# Mutating a minibinder against Cas6/Csy4

The target is the bacterial type I-F CRISPR-associated endoribonuclease Cas6/Csy4.

Target sequence: MTTHYLDIHLLRDPEFGQPQLLGALISKLHRALVQQENTLIGISFPEHIDAPASRRTLGSLLRLHGHPAALGELMSMNWLRGMRDHVEYGPIAQAPADAQHRVVQRRQFKTNAARLRRRRMHRHGETIDEAQTAIPDTVEQRPHLPYVQLRSSSTGQPFCLFIEHGLPTQEAHQGNFNTYGLSASATIPWF

Starting binder: MSLRIERAERRGDRWVLYDPEGRPVTEERFGAAFDYLVELGRRYRDADPETVRRIMNRLLRILLD

Modelled complex:
């Protein structure tokens, strides 16, 4: 139940850009949610921009959504250590009763046909001609969604976490969130 | 275990970073922080070494504390 929220604002820094600070913030949140085995916190980015004619950004506002007990448990951890001078956050507050609802989820894109073909050749023993037939250059996607750059804690490899805010709806759907606070089905209040 | 940069040295288009014991910073030793240091070094490729050292240490405090 995502009846409450807490806002975390990234502060400007003359030496680090918003992408570096947001990446650090999301990485710290992820580690905290993993440590707690927490599935009860959703996130949204009220200042995100994903319109085709605009620069894509998640913005500088991270909104945490949850029940007051779940939000309180998270904030009782010192998970913002090292970043306190780079963020301000508000109190746990009740979401507006008339808010609409959105799913906020990770999207994955096939962004490099050559790399996908190499992986397919390695995994399945295909020749380059067979892999090119299965994955032609025309399948490359050019995502319009904003993202945060992260590094996998299990593999050490960099990746992009593309984030889509689904269309607003009148009905909320309950469910669990993953350890990034994202879900393919559970909603957060949008306001 | 405190990770810190003592010296930055320009080599071509990139920075080589050294800890207080004179050992180079590597992915094996710095783990996930290493990628952030590399990316920051590209952004500050034209800065002087002391500026790079200071900024790298600021980033390490953000990431690791």
């Amino acid at each position: 139940m995502t009846t409450h929220y807490l806002d975390i604002h990234l502060l400007r820094d003359p030496e680090f850009g918003q992408p570096q600070l947001l990446g650090a913030l999301i990485s710290k949140l992820h580690r905290a949610l993993v440590q707690q085995e927490n599935t009860l916190i959703g996130i949204s980015f009220p200042e995100h921009i994903d319109a085709p004619a605009s620069r894509r950004t998640l913005g500088s506002l991270l909104r945490l959504h949850g029940h007051p007990a779940a939000l309180g448990e998270l904030m009782s951890m010192n998970w913002l250590r090292g970043m306190r001078d780079h963020v301000e956050y508000g109190p746990i507050a009740q979401a507006p009763a008339d808010a609409q609802h959105r799913v906020v989820q990770r999207r994955q894109f096939k962004t490099n046909a050559a790399r996908l073909r190499r992986r397919r050749m390695h995994r399945h023993g295909e020749t380059i001609d067979e892999a090119q037939t299965a994955i032609p250059d025309t399948v490359e996607q050019r995502p319009h969604l904003p993202y945060v750059q992260l590094r996998s804690s299990s593999t050490g490899q960099p990746f992009c976490l593309f984030i889509e805010h689904g269309l607003p709806t009148q009905e909320a759907h309950q469910g669990n969130f993953n350890t990034y606070g994202l879900s393919a089905s559970a909603t957060i209040p949008w306001f | 275990m405190s990770l810190r940069i003592e010296r930055a040295e320009r080599r071509g288009d990139r920075w080589v970073l050294y800890d207080p014991e004179g050992r180079p910073v590597t992915e094996e030793r710095f783990g996930a922080a290493f990628d952030y240091l590399v990316e920051l070094g590209r952004r500050y490729r034209d800065a002087d070494p002391e500026t790079v050292r200071r900024i790298m240490n600021r980033l390490l405090r953000i990431l690791l504390d």

All structures and outcomes here are computed predictions, with no affinity measurements behind them.

## Y44F

The first mutation removes the hydroxyl from binder Y44, a loop residue that hydrogen-bonds to the backbone of target E15. The modelled interface improves, and this variant becomes the running best. F44 rests against E15 without the hydrogen bond, suggesting that ring packing is enough here.

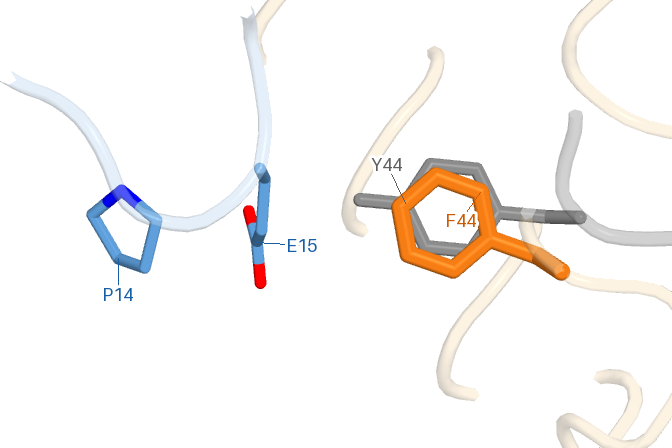
Y44F beside target P14 and E15, with the old side chain gray, the new one orange and target residues blue. Throughout, dashed lines are the polar contacts of just the one model drawn; the text follows the consensus of the predictions, so the two can differ.

## A32R

Binder A32, in helix 1, only grazes target R151. Replacing it with arginine is predicted to diminish binding, so alanine stays. R32 lies near target R31, where the positive charges probably repel, and binder G31 and Y36 lose their hydrogen bonds to the target.

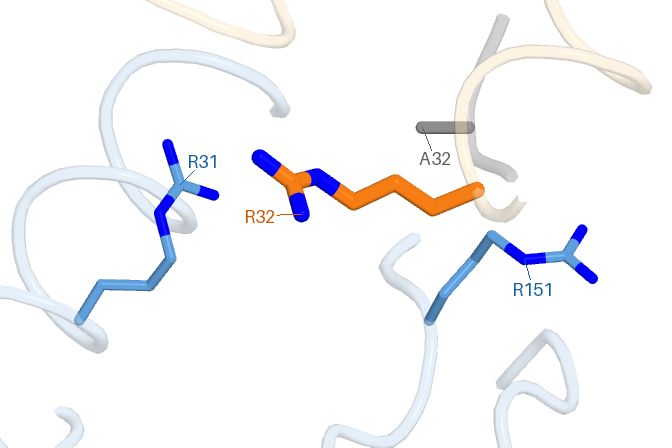
A32R with target R31 and R151.

## G31Y

Binder G31, a loop residue whose backbone hydrogen-bonds to target R151, becomes tyrosine. By the score, this variant is inferior to the running best. Y31 keeps the bond and lies against target R151 and G156, but binder F44 loses its packing against target E15. Accommodating the ring may shift the binder.

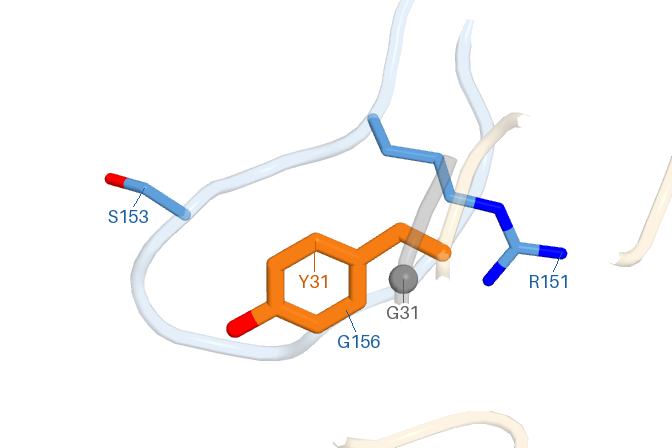
G31Y with target R151, S153 and G156.

## I55S

Serine replaces binder I55, which sits in helix 2 against target E15 and F16. The modelled interface deteriorates sharply, and the binder can no longer be placed with confidence. A small polar side chain probably cannot supply the hydrophobic cover that isoleucine gives F16.

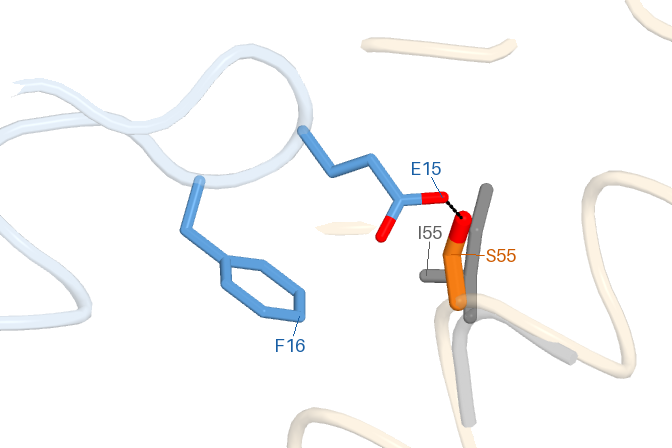
I55S with target E15 and F16.

## R54N

Binder R54, the helix 2 partner in a salt bridge with target E15, becomes asparagine. Predicted binding is greatly diminished, and no reliable binding arrangement emerges. Asparagine is short and neutral, so losing the charge pair is the likely cause.

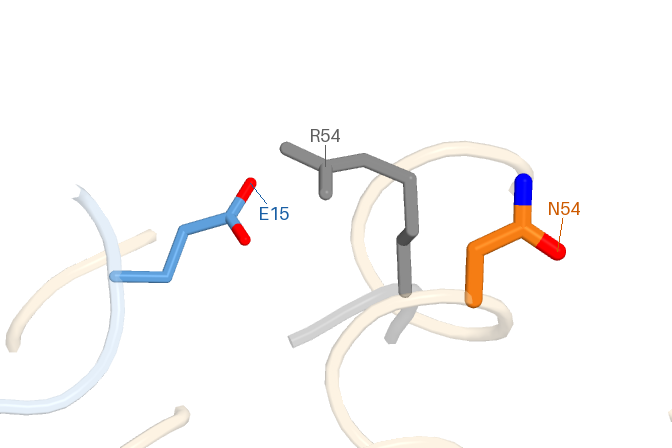
R54N with target E15.

## E27Y

Binder loop residue E27 lies against target R151 and forms a salt bridge with it. With tyrosine here, the modelled interface deteriorates. Y27 merely brushes target T155. Binder Y36 leaves target E15 and F16 for R151, which also pairs with binder E39 but loses its bond to binder G31. The rearrangement apparently fails to compensate for the original contacts.

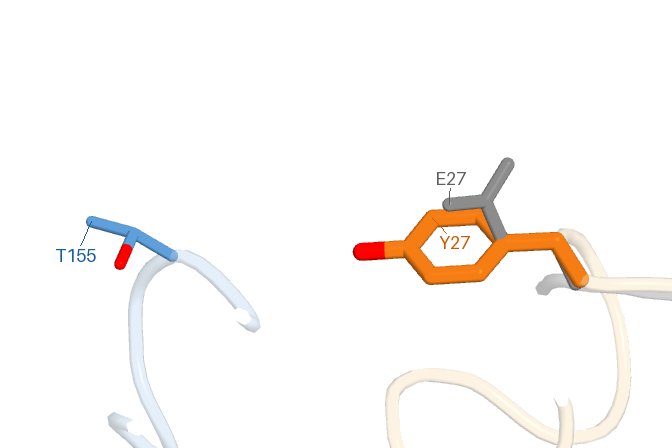
E27Y near target T155, with the old binder superimposed on the new pose.

## R61K

Lysine replaces binder R61, a helix 2 residue in marginal contact with target G82. The mutation is predicted to boost binding and joins Y44F in the running best. K61 settles against G82, perhaps because its slimmer tip fits beside this loop more easily while keeping the positive charge.

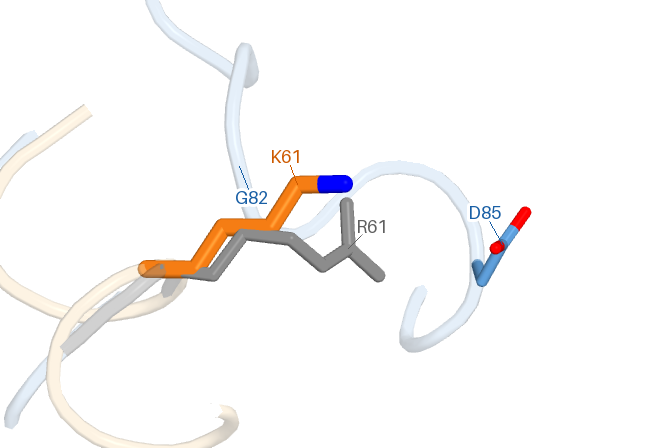
R61K with target G82 and D85.

## A32R on the Y44F/R61K background

Binder A32, still just touching target R151, becomes arginine in the updated design. The variant is far inferior by the score. R32 presses against the like-charged target R31, while binder Y36 loses its hold on target E15 and F16. Repulsion and crowding plausibly both contribute.

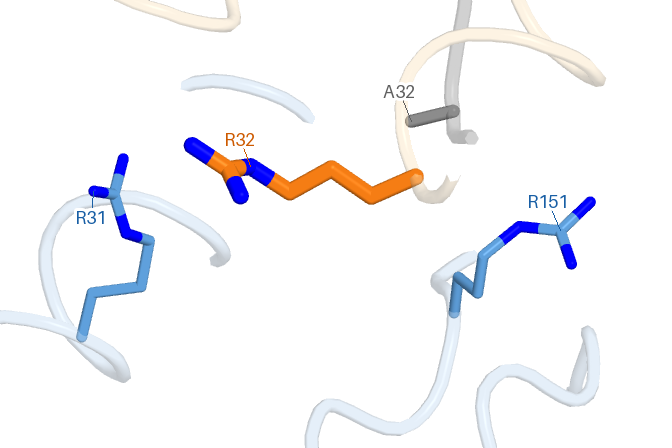
A32R with target R31 and R151, the old binder overlaid on the new pose.

## G31S

This variant puts serine at binder G31, whose backbone bonds to target R151. The modelled interface deteriorates. S31 preserves the bond and adds packing against R151, so the contacts do not explain the result. Since tyrosine also loses ground, the loop may need glycine's backbone freedom.

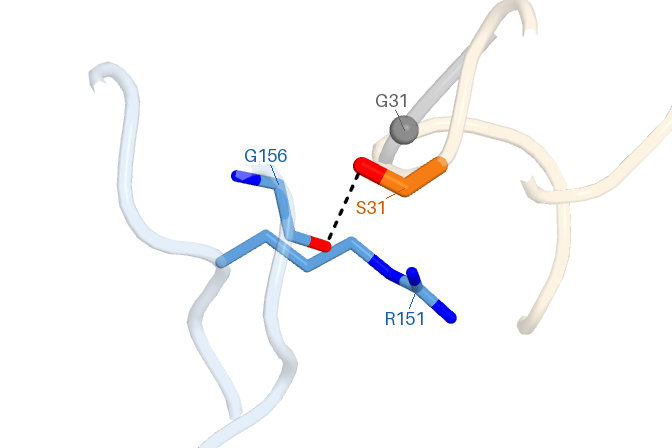
G31S with target R151 and G156, the old binder overlaid on the new pose.

## R43K

In the running best, binder R43 reaches from helix 1 to hydrogen-bond with the backbone of target P14 and E15. Lysine in its place is predicted to diminish binding severely. K43 keeps only the E15 bond, binder Y36 releases target E15 and F16, and binder K61 leaves target G82. Arginine's branched tip can probably bridge neighboring backbone groups in a way that lysine cannot, despite their equal charge.

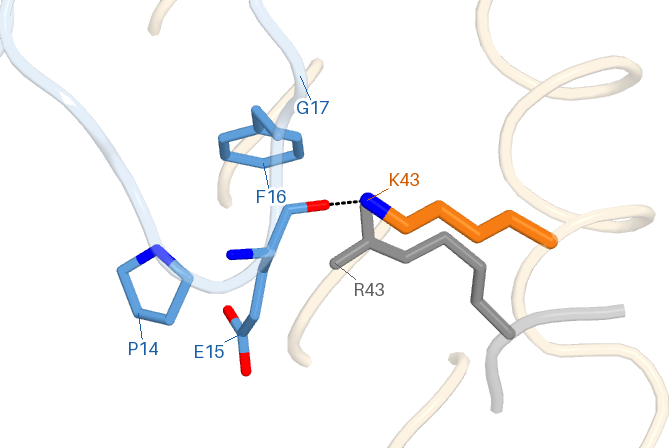
R43K with target P14, E15, F16 and G17.

## Y36S

Binder Y36, in helix 1, bonds to the backbone of target E15 and packs against target F16 and Q20. Shortening it to serine gives a variant that is inferior by the score. S36 has no stable target contact, and binder E27 and G31 disengage from target R151. Serine retains a hydroxyl but presumably lacks the reach and surface of the ring.

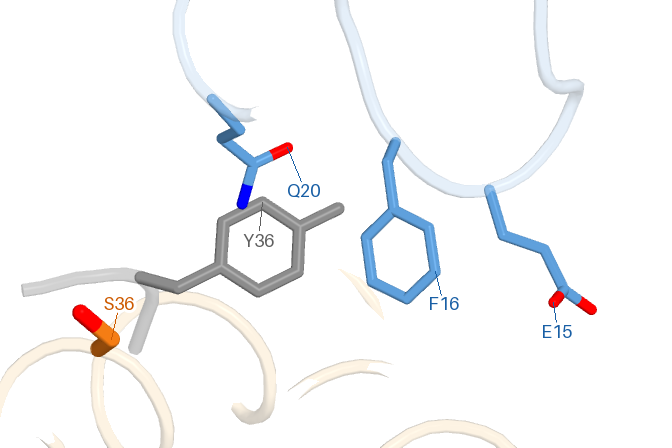
Y36S with target E15, F16 and Q20.

## A32Y

Tyrosine now replaces binder A32 and its slight contact with target R151. The modelled interface deteriorates markedly. Y32 hydrogen-bonds to target R31 and leans on R151, yet binder Y36 again loses target E15 and F16. Because tyrosine is neutral, bulk appears to be a problem here even without charge repulsion.

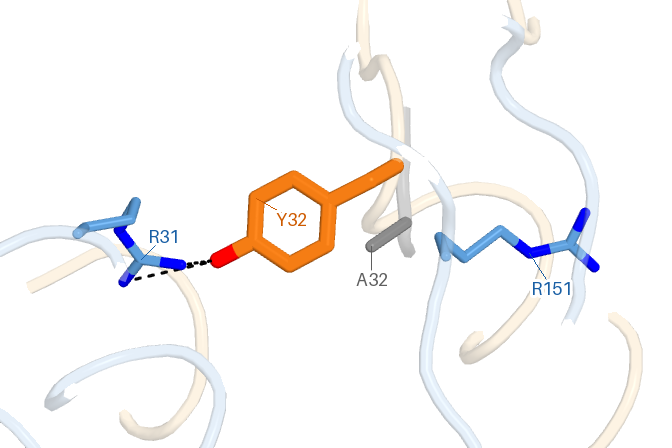
A32Y with target R31 and R151, the old binder superimposed on the new pose.

## S2R

Binder S2, in the N-terminal loop, has no persistent contact with the target. Mutating it to arginine is predicted to diminish binding greatly. R2 finds no steady partner either, while binder E27, G31 and Y36 each lose an interaction. The effect seems indirect, and the contacts do not reveal its cause.

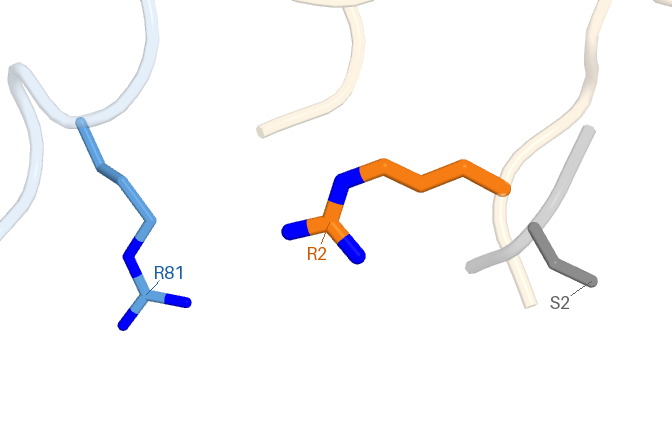
S2R with target R81, the old binder overlaid on the new pose.

## I62M

Methionine replaces binder I62 in helix 2, which packs against target F16 and H86 and bonds through its backbone to target K28. The result is inferior by the score. M62 keeps these interactions and adds target L21, A24 and M83, so lost contacts are not the explanation. The stiffer, branched isoleucine may cost less to hold in place.

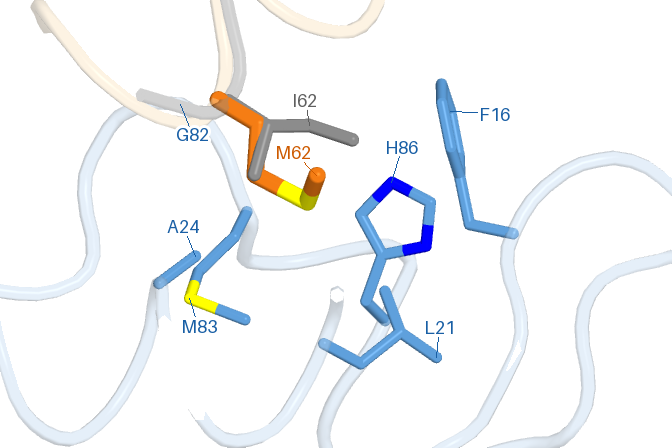
I62M with target F16, L21, A24, G82, M83 and H86.

## L64Y

Binder L64, a helix 2 residue without a lasting target contact, becomes tyrosine. The modelled interface improves, and the mutation is carried into the running best. Y64 only skims target K28, but binder I62 now also reaches target L21. The benefit may come from better seating of the helix end.

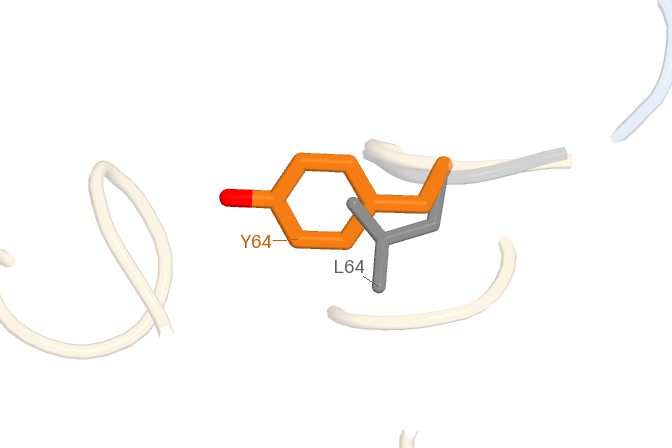
L64Y, with no target residue close enough to be drawn.

## A32R on the Y44F/R61K/L64Y background

Arginine again replaces binder A32, which still grazes target R151. Predicted binding is sharply diminished, and the running best stands. R32 hydrogen-bonds to target S27 and lies along R151, but remains close to target R31. Its charge and size probably outweigh the added contacts.

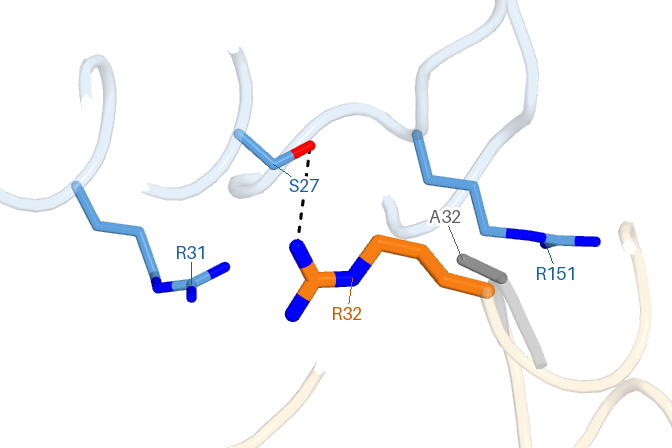
A32R with target S27, R31 and R151.

## Y44F, R61K and L64Y together

The overall best design carries these three mutations. It is far superior to the start by the score, and its interface is predicted with confidence.

Final binder: MSLRIERAERRGDRWVLYDPEGRPVTEERFGAAFDYLVELGRRFRDADPETVRRIMNRLLKILYD

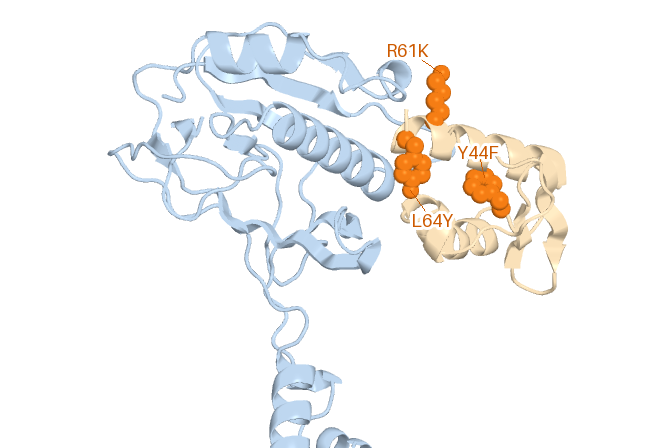
The final complex, with the target pale blue, the binder pale orange and the side chains changed by Y44F, R61K and L64Y as orange spheres.

## What this target wants from a binder

The predictions favor a binder that surrounds the target loop from D13 to F16. Binder R54 and R58 supply positive partners for target E15, with R58 also pairing with target D13. Binder I55, L59 and I62 cover target F16 with hydrophobic side chains. Arginine at binder position 43 and tyrosine at 36 hydrogen-bond to the loop's backbone, while phenylalanine at 44 packs alongside it.

A second anchor is target R151, met by acidic binder residues E27 and D35 and the backbone of binder G31. Along binder helix 2, the predictions prefer lysine to arginine at 61, isoleucine to methionine at 62, and tyrosine to leucine at 64.

They disfavor shorter polar replacements at binder positions 36, 54 and 55, lysine at 43, tyrosine at 27, an added side chain at 31 and, for unclear reasons, arginine at 2. Binder position 32 is best kept small and uncharged beside target R31 and R151. Extra contacts alone are a poor guide, since variants at binder positions 31, 32 and 62 add them and are still predicted to diminish binding.